Editing a minibinder against a DUF4303 domain-containing protein

The target is a DUF4303 domain-containing protein from Chitinophagaceae.

Target sequence: MESVAILSAAIETATRKAFAELADRCGGEQLYAFALYSDEDAITLCPSANTLEHLEAGGDKDDWAYYQFEPAEWKYEMEGAEKEFNQISAQLRHAAQKTVGTEKRSRQLRELAVSVLAKLKEEGFFNSLAKREVFLTWSVSDSDMDPEIIEPIIRLLNGPFYAQQYIDWMKTWD

Starting binder sequence: RRRRLIRLLRRLLDYFRRRRRRNRQRYRRYVRKGGDDEDLNPYQRYYHKEAKPIRRRIHLIKRLLRRLR

Backbone model:
């Protein structure tokens, strides 16, 4: 089984590479959002990012926050550092075949991904490449979002501008 | 009439949640068969892209339910 330190380092390397590639690829568009996301069985890890231009072109004005904050709707879903994220995902699949339970692995992956995002935020990594504040989140594409889990993550990863908008959106959830 | 619409929307919500679960279980079974990583990387991408329309429908139904209450 891979060590926590090895997996954490792989996630950080992949994340740095992915966002740097997307900052170049976006052609001057305002990269306002980045996420790491997985599935409920924790056998994938994928990046996603969005630009203001994509949001404005494709967003439903009556449902703006969904398009603003949902990584599955973003321009660069599963783009950036593809080889590195595929290798991480293969390691996650291998670990899943060797273990019976999913809940602990899923929690561990979430915590590692969030800690990497928090570290890079604290370094100013995202803001320096995007030349602006970047909304950061964790997501699970095939599960309902649990406010008790997500709200602390949003507050940890973001300043008040994006955190308050996300939390206001959360209050409209069923 | 309003109560009947709410019950219909909750049935649709249950349907799409079951579809989400079935899609996840199908993919999980494929992974557990021990396919090679080259075979599984394309399915990883398809899995998340298949999950998106289901997630969008669930979101829409929740939005409609909220407006009826």
């Amino acid at each position: 089984m891979e060590s926590v330190a090895i997996l954490s380092a792989a996630i950080e390397t992949a994340t740095r590479k992915a966002f740097a590639e997307l900052a170049d690829r976006c052609g001057g568009e305002q990269l306002y959002a980045f996420a790491l996301y997985s599935d409920e069985d924790a056998i994938t890890l994928c990046p996603s990012a969005n630009t203001l231009e994509h949001l404005e072109a494709g967003g439903d004005k009556d449902d703006w926050a969904y398009y603003q904050f949902e990584p599955a709707e973003w321009k660069y879903e599963m783009e950036g550092a593809e080889k590195e994220f595929n290798q991480i995902s293969a390691q996650l699949r291998h670990a899943a075949q060797k273990t019976v339970g999913t809940e602990k692995r899923s929690r561990q992956l979430r915590e590692l991904a969030v800690s990497v995002l928090a570290k890079l935020k604290e370094e100013g990594f995202f803001n320096s490449l995007a030349k602006r504040e970047v909304f950061l989140t964790w997501s699970v594409s095939d599960s309902d979002m649990d406010p008790e889990i997500i709200e602390p993550i949003i507050r940890l990863l973001n300043g008040p501008f994006y955190a308050q908008q996300y939390i206001d959106w959360m209050k409209t959830w069923d | 009439r309003r109560r009947r619409l709410i019950r219909l929307l909750r049935r649709l919500l249950d349907y799409f949640r079951r579809r989400r679960r079935r899609n996840r279980q199908r993919y999980r079974r494929y992974v557990r068969k021990g396919g090679d990583d080259e075979d599984l990387n394309p399915y990883q991408r398809y899995y998340h892209k298949e999950a998106k329309p289901i997630r969008r429908r669930i979101h829409l139904i929740k939005r409609l339910l909220r407006r009826l209450r």

Every structure and every verdict on binding here comes from computation, with no experimental measurement behind it.

The first candidate, L40M, is level with the starting design by the score. Leu40, in the binder's second helix, rests against target Arg93, whereas methionine only grazes it. That packing seems to matter little in this setting, and the starting design is retained.

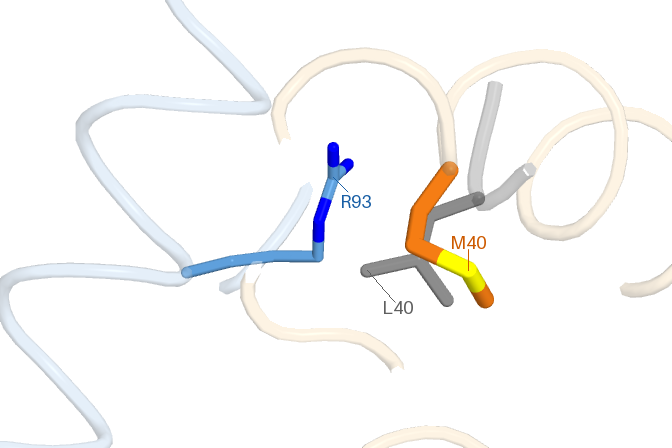
L40M beside target Arg93, with the old side chain in gray, the new one in orange and the target in blue. Only one of the repeated predictions is pictured each time, with dashes for its possible hydrogen bonds; the description keeps to bonds found in a majority of the models.

Pairing R17S with R63M also leaves the score about where it was. In the first helix, serine gives up Arg17's salt bridge to target Asp144. In the second, methionine still touches target Asp63 but loses Arg63's salt bridges to target Asp60 and Asp63 and its contacts with Asp62. These charge pairs appear dispensable, perhaps because water competes for them. Neither edit is kept.

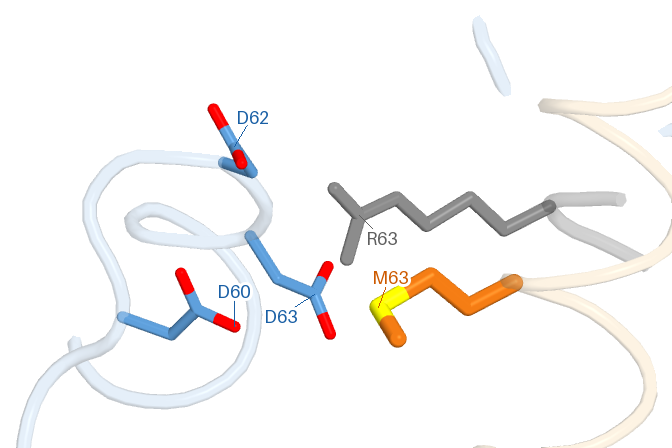
R63M near target Asp60, Asp62 and Asp63.

The candidate with R55Q and R67H, both in the second helix, is neither superior nor inferior by the score. Binder Arg55 forms a salt bridge with target Glu70 and hydrogen bonds to the backbone of Val140, Ser141 and Ser143. Glutamine keeps only the Ser143 bond but lies against target Ser141 and Asp142, which may compensate. Binder Arg67 has almost no contact to lose. The starting design remains the best design so far.

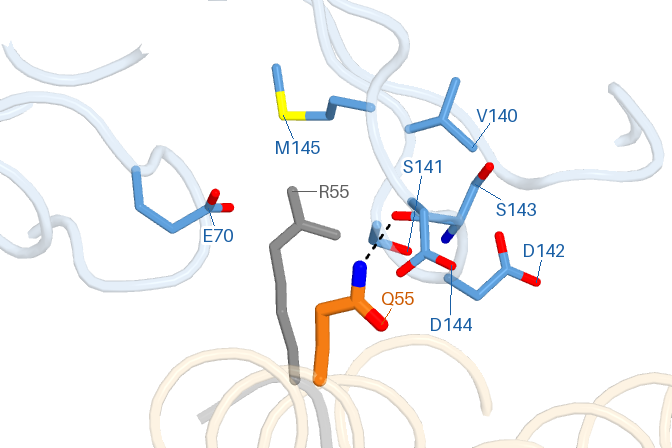
R55Q with target Glu70 and the stretch from Val140 to Met145.

D36P and N41Y together give a candidate that is superior by the score. In the second helix, Asn41 touches target Asn86 and hydrogen bonds to Arg93. Tyrosine instead spreads across target Met78, Glu82, Phe85 and Asn86, a partly nonpolar surface that plausibly suits a broad ring. Pro36, in the binder's connecting loop, only brushes target Arg93, though it may steady the turn, where binder Gly35 and Asp37 gain backbone hydrogen bonds to the target. Either edit could contribute, and both are carried forward.

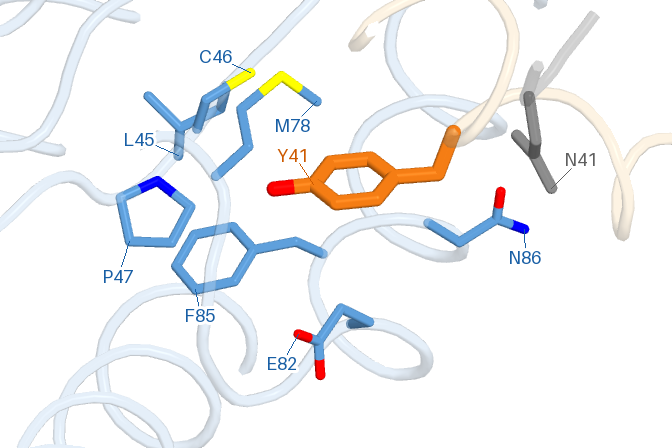
N41Y among target Met78, Glu82, Phe85 and Asn86.

Adding R24S and E38S makes the design inferior by the score. Arg24, in the first helix, reaches target Glu40 and the backbone of Asp142; serine bonds to Asp142 but no longer meets Glu40. Position 38, early in the second helix, hardly engages the target with either side chain. The shorter reach at binder position 24 is a possible cause, as are contacts lost by binder Tyr27 and Asp37. Both edits are dropped.

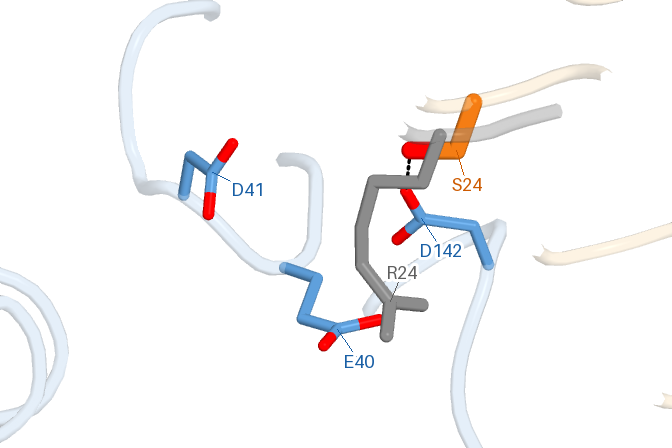
R24S near target Glu40, Asp41 and Asp142.

V31I with H59E is inferior to the best design so far. Isoleucine in the first helix reproduces Val31's contacts with target Ile43 and Arg93. In the second helix, glutamate still meets target Tyr66, but loses His59's hydrogen bond to target Asp63 and brings a negative charge close to target Asp144. Repulsion is a reasonable explanation, although the pairing prevents a firm assignment. The pair is set aside.

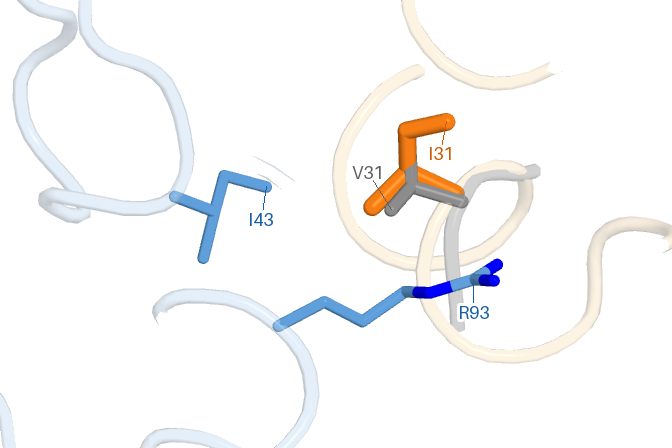
V31I beside target Ile43 and Arg93.

On its own, Y41R proves inferior by the score. Arginine hydrogen bonds to the backbone of target Met78 and touches Glu82, but gives up the ring's packing against Met78, Phe85 and Asn86. This single edit suggests that covering the patch is worth more than placing a positive charge near it. The binder keeps Tyr41.

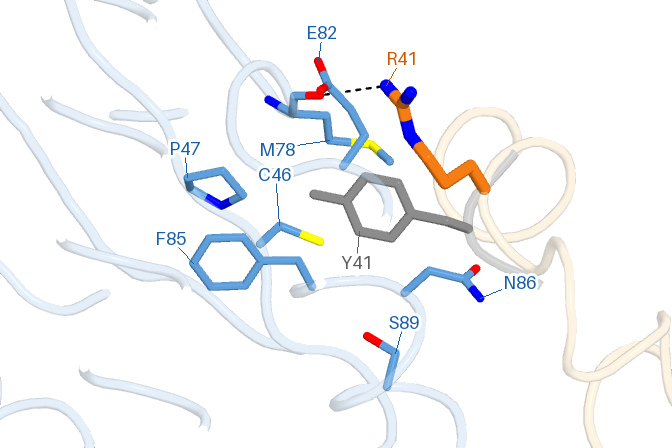
Y41R with target Met78, Glu82, Phe85 and Asn86.

The score rates the combination of Y27S and G35Q as inferior. Tyr27, in the first helix, leans on target Ile43, which the small serine scarcely reaches. In the binder's loop, glutamine preserves Gly35's backbone hydrogen bond to target Arg93. The cost may come from lost nonpolar contact or from removing a flexible glycine at the turn, and neither edit is retained.

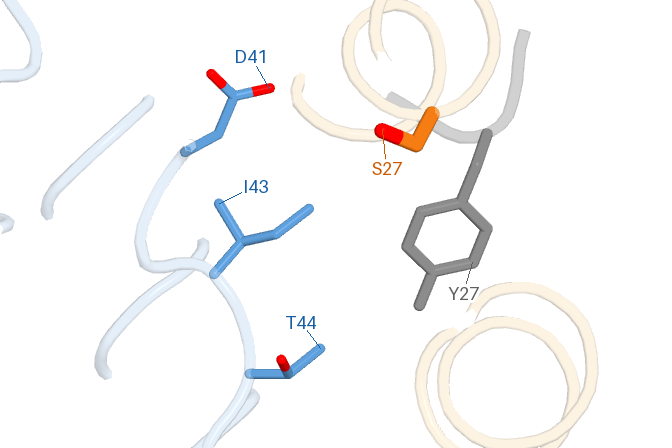
Y27S near target Asp41, Ile43 and Thr44.

R55K, made alone, is superior by the score. Lysine preserves the salt bridge to target Glu70 and the hydrogen bond to the Val140 backbone, while exchanging contacts with Ser141 for a hydrogen bond to Ser139. Its smaller charged tip may fit better beside this target loop. The contacts do not fully explain the gain, since binder Tyr27 and Lys62 lose interactions. Lys55 joins the best design so far.

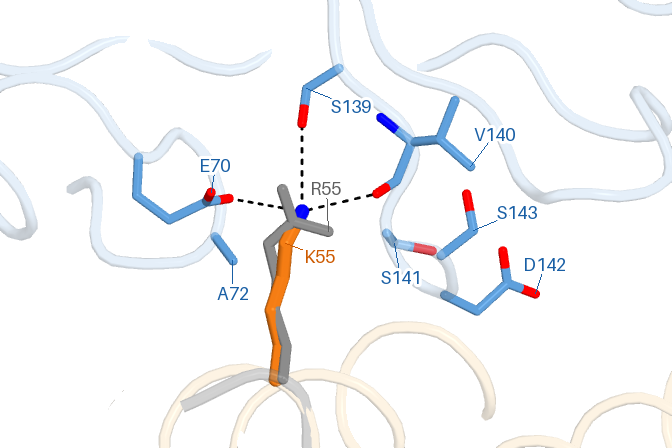
R55K among target Glu70, Ser139, Val140 and Ser141.

With Y27E, the candidate comes out inferior. Binder Tyr27 now lies against target Asp39. Glutamate touches target Ile43, but its carboxylate sits close to those of Asp39 and Asp142. Crowding like charges probably outweighs that packing, so tyrosine stays.

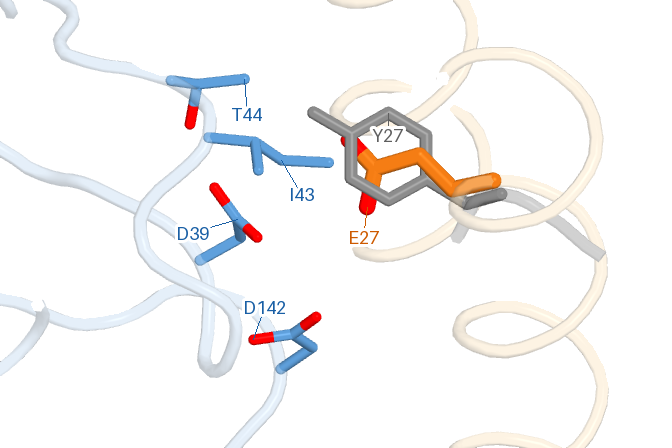
Y27E with target Asp39, Ile43, Thr44 and Asp142.

K52Y and L60Y, both in the second helix, yield a design inferior by the score. Tyr52 trades lysine's salt bridge with target Glu77 for hydrogen bonds to target Tyr37 and Glu77 and wider packing. Tyr60 bonds to target Tyr67, where leucine made little contact. The added contacts may fail to repay the lost charge, or the rings may disturb their neighbors, since binder His48 loses touch with target Met78. Both edits are discarded.

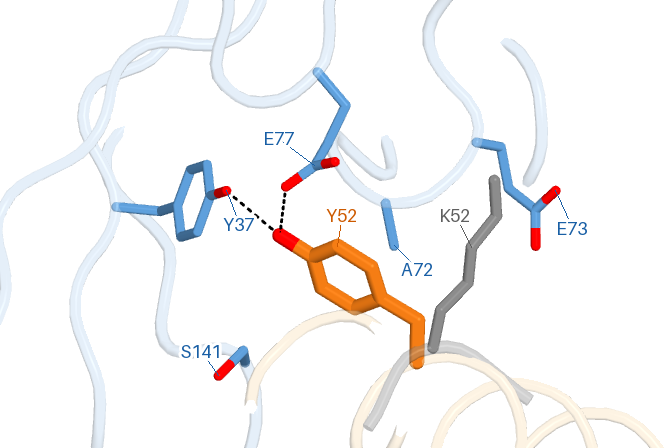
K52Y among target Tyr37, Ala72, Glu77 and Ser141.

R28H combined with R63Y is far inferior by the score. In the first helix, histidine replaces Arg28's salt bridge to target Asp41 with a hydrogen bond. Binder Tyr63 only skims target Asp62 and Asp63, losing arginine's hydrogen bond and salt bridge. Methionine was tolerated at binder position 63 earlier, so lost charge there is unlikely to be the whole cause; the ring's shape or the change at position 28 may matter more. Both arginines remain.

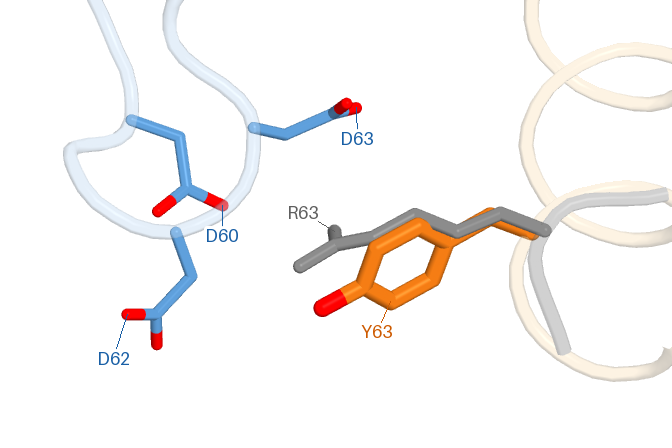
R63Y near target Asp60, Asp62 and Asp63.

The candidate carrying R28Y and Y41K is also inferior by a large margin. Binder Tyr28 lies against target Asp41 and Ile43 but cannot form arginine's salt bridge. Binder Lys41 gains a salt bridge to target Glu82 while abandoning Met78, Phe85 and Asn86. As with Y41R, charge seems a poor substitute for the ring, though both edits may share the blame. Neither is adopted.

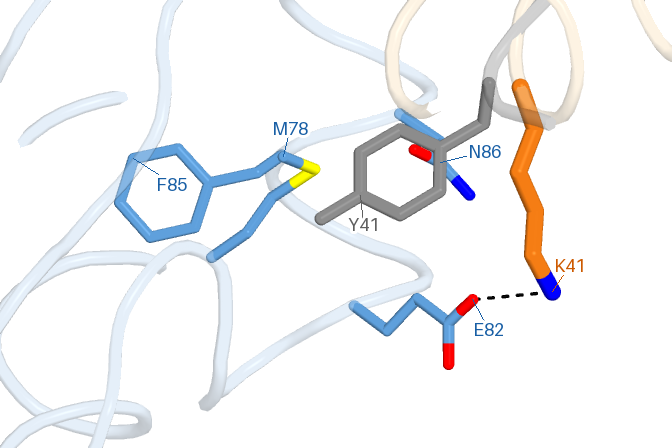
Y41K with target Met78, Glu82, Phe85 and Asn86.

When R28H is paired with R45I, the result is inferior by the score. In the second helix, isoleucine maintains Arg45's contact with target Met78. Binder His28 touches target Asp41 and Ile43, again without a salt bridge. Each candidate lacking Arg28 has fared worse, which points to the value of that charge pair without isolating it. The best design so far is unchanged.

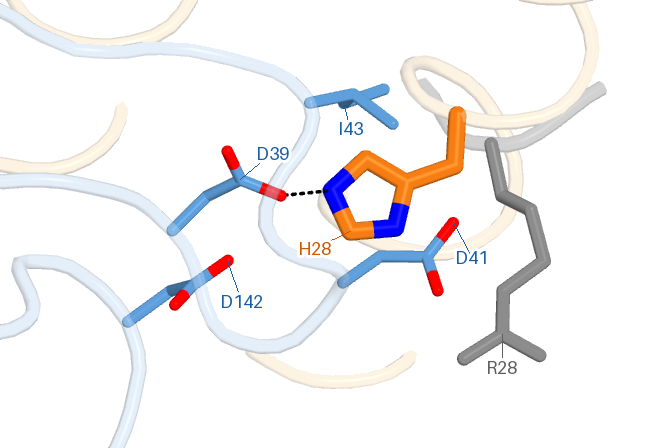
R28H near target Asp39, Asp41, Ile43 and Asp142.

R63K makes no appreciable difference to the score. Like arginine, lysine hydrogen bonds to the backbone of target Asp62 and forms a salt bridge with target Asp63. The two basic side chains appear interchangeable here, and arginine is left in place.

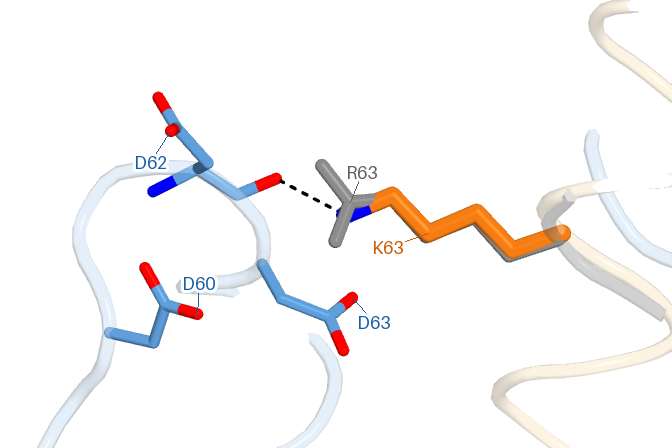
R63K beside target Asp60, Asp62 and Asp63.

By the score, V31L with L40Y is inferior. Binder Leu31 still meets target Ile43 and Arg93, but its backbone no longer bonds to Arg93. Binder Leu40 by now nestles against target Ser89, Ala90 and Arg93, and tyrosine keeps only the Arg93 contact. The larger side chains may shift the binder along this target helix, which would fit binder Tyr41 losing touch with target Phe85. The edits are not kept.

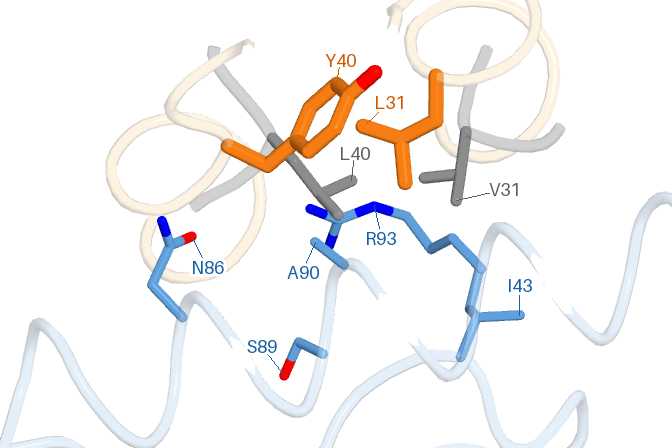
L40Y and V31L with target Ile43, Ser89, Ala90 and Arg93.

H48Y and H59Y, both in the second helix, produce a candidate superior by the score. Binder His48 touches target Tyr37 and Met78 and hydrogen bonds to Thr44 and Ser141. Tyrosine keeps all but the Ser141 bond, adds packing against target Thr44, Cys46 and Ser141, and bonds to the backbone of Ser38 and Asp39. Binder Tyr59 stays against target Asp63 and Tyr66, exchanging the Asp63 hydrogen bond for packing and a hydrogen bond with Trp169. Both longer rings plausibly fill space that histidine leaves open, though their contributions cannot be separated. Both are kept.

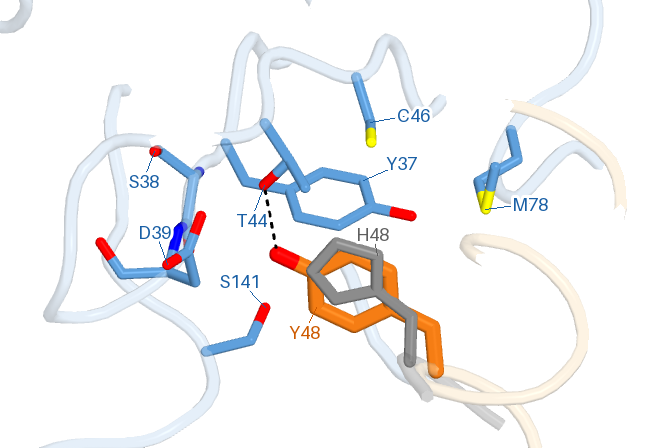
H48Y among target Tyr37, Ser38, Asp39, Thr44, Cys46, Met78 and Ser141.

The best design overall carries D36P, N41Y, H48Y, R55K and H59Y. It is far superior to the start by the score, and its interface is predicted with confidence.

Final binder sequence: RRRRLIRLLRRLLDYFRRRRRRNRQRYRRYVRKGGPDEDLYPYQRYYYKEAKPIKRRIYLIKRLLRRLR

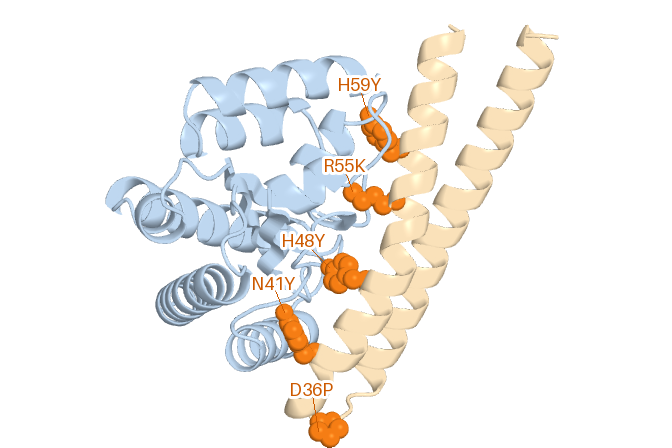
The whole final complex, with the target in pale blue, the binder in pale orange and the side chains that differ from the start as orange spheres.

Against this target, the predictions favor a positively charged helical binder with aromatic rings at particular sites. Along the second helix, they favor tyrosine at position 41 over target Met78 and Phe85, at 48 beside target Tyr37 and Thr44, and at 59 against target Tyr66 and Trp169. Position 41 has support from a single edit, while 48 and 59 are supported as a pair. At binder position 55, facing target Glu70, lysine is preferred to arginine.

Paired edits suggest, less firmly, keeping binder Arg28, Arg24 and Lys52 opposite target Asp41, Glu40 and Glu77, respectively. They also suggest modest aliphatic side chains, such as binder Val31 and Leu40, around target Arg93. Binder position 17 tolerates serine, and 63 tolerates lysine or methionine. The predictions disfavor an acidic side chain at binder position 27 and probably 59, a basic one in place of the ring at 41, and probably extra bulk at 31 and 40. Tyrosine is no general remedy, since the candidates that introduce it at binder positions 28, 40, 52, 60 or 63 are all inferior by the score.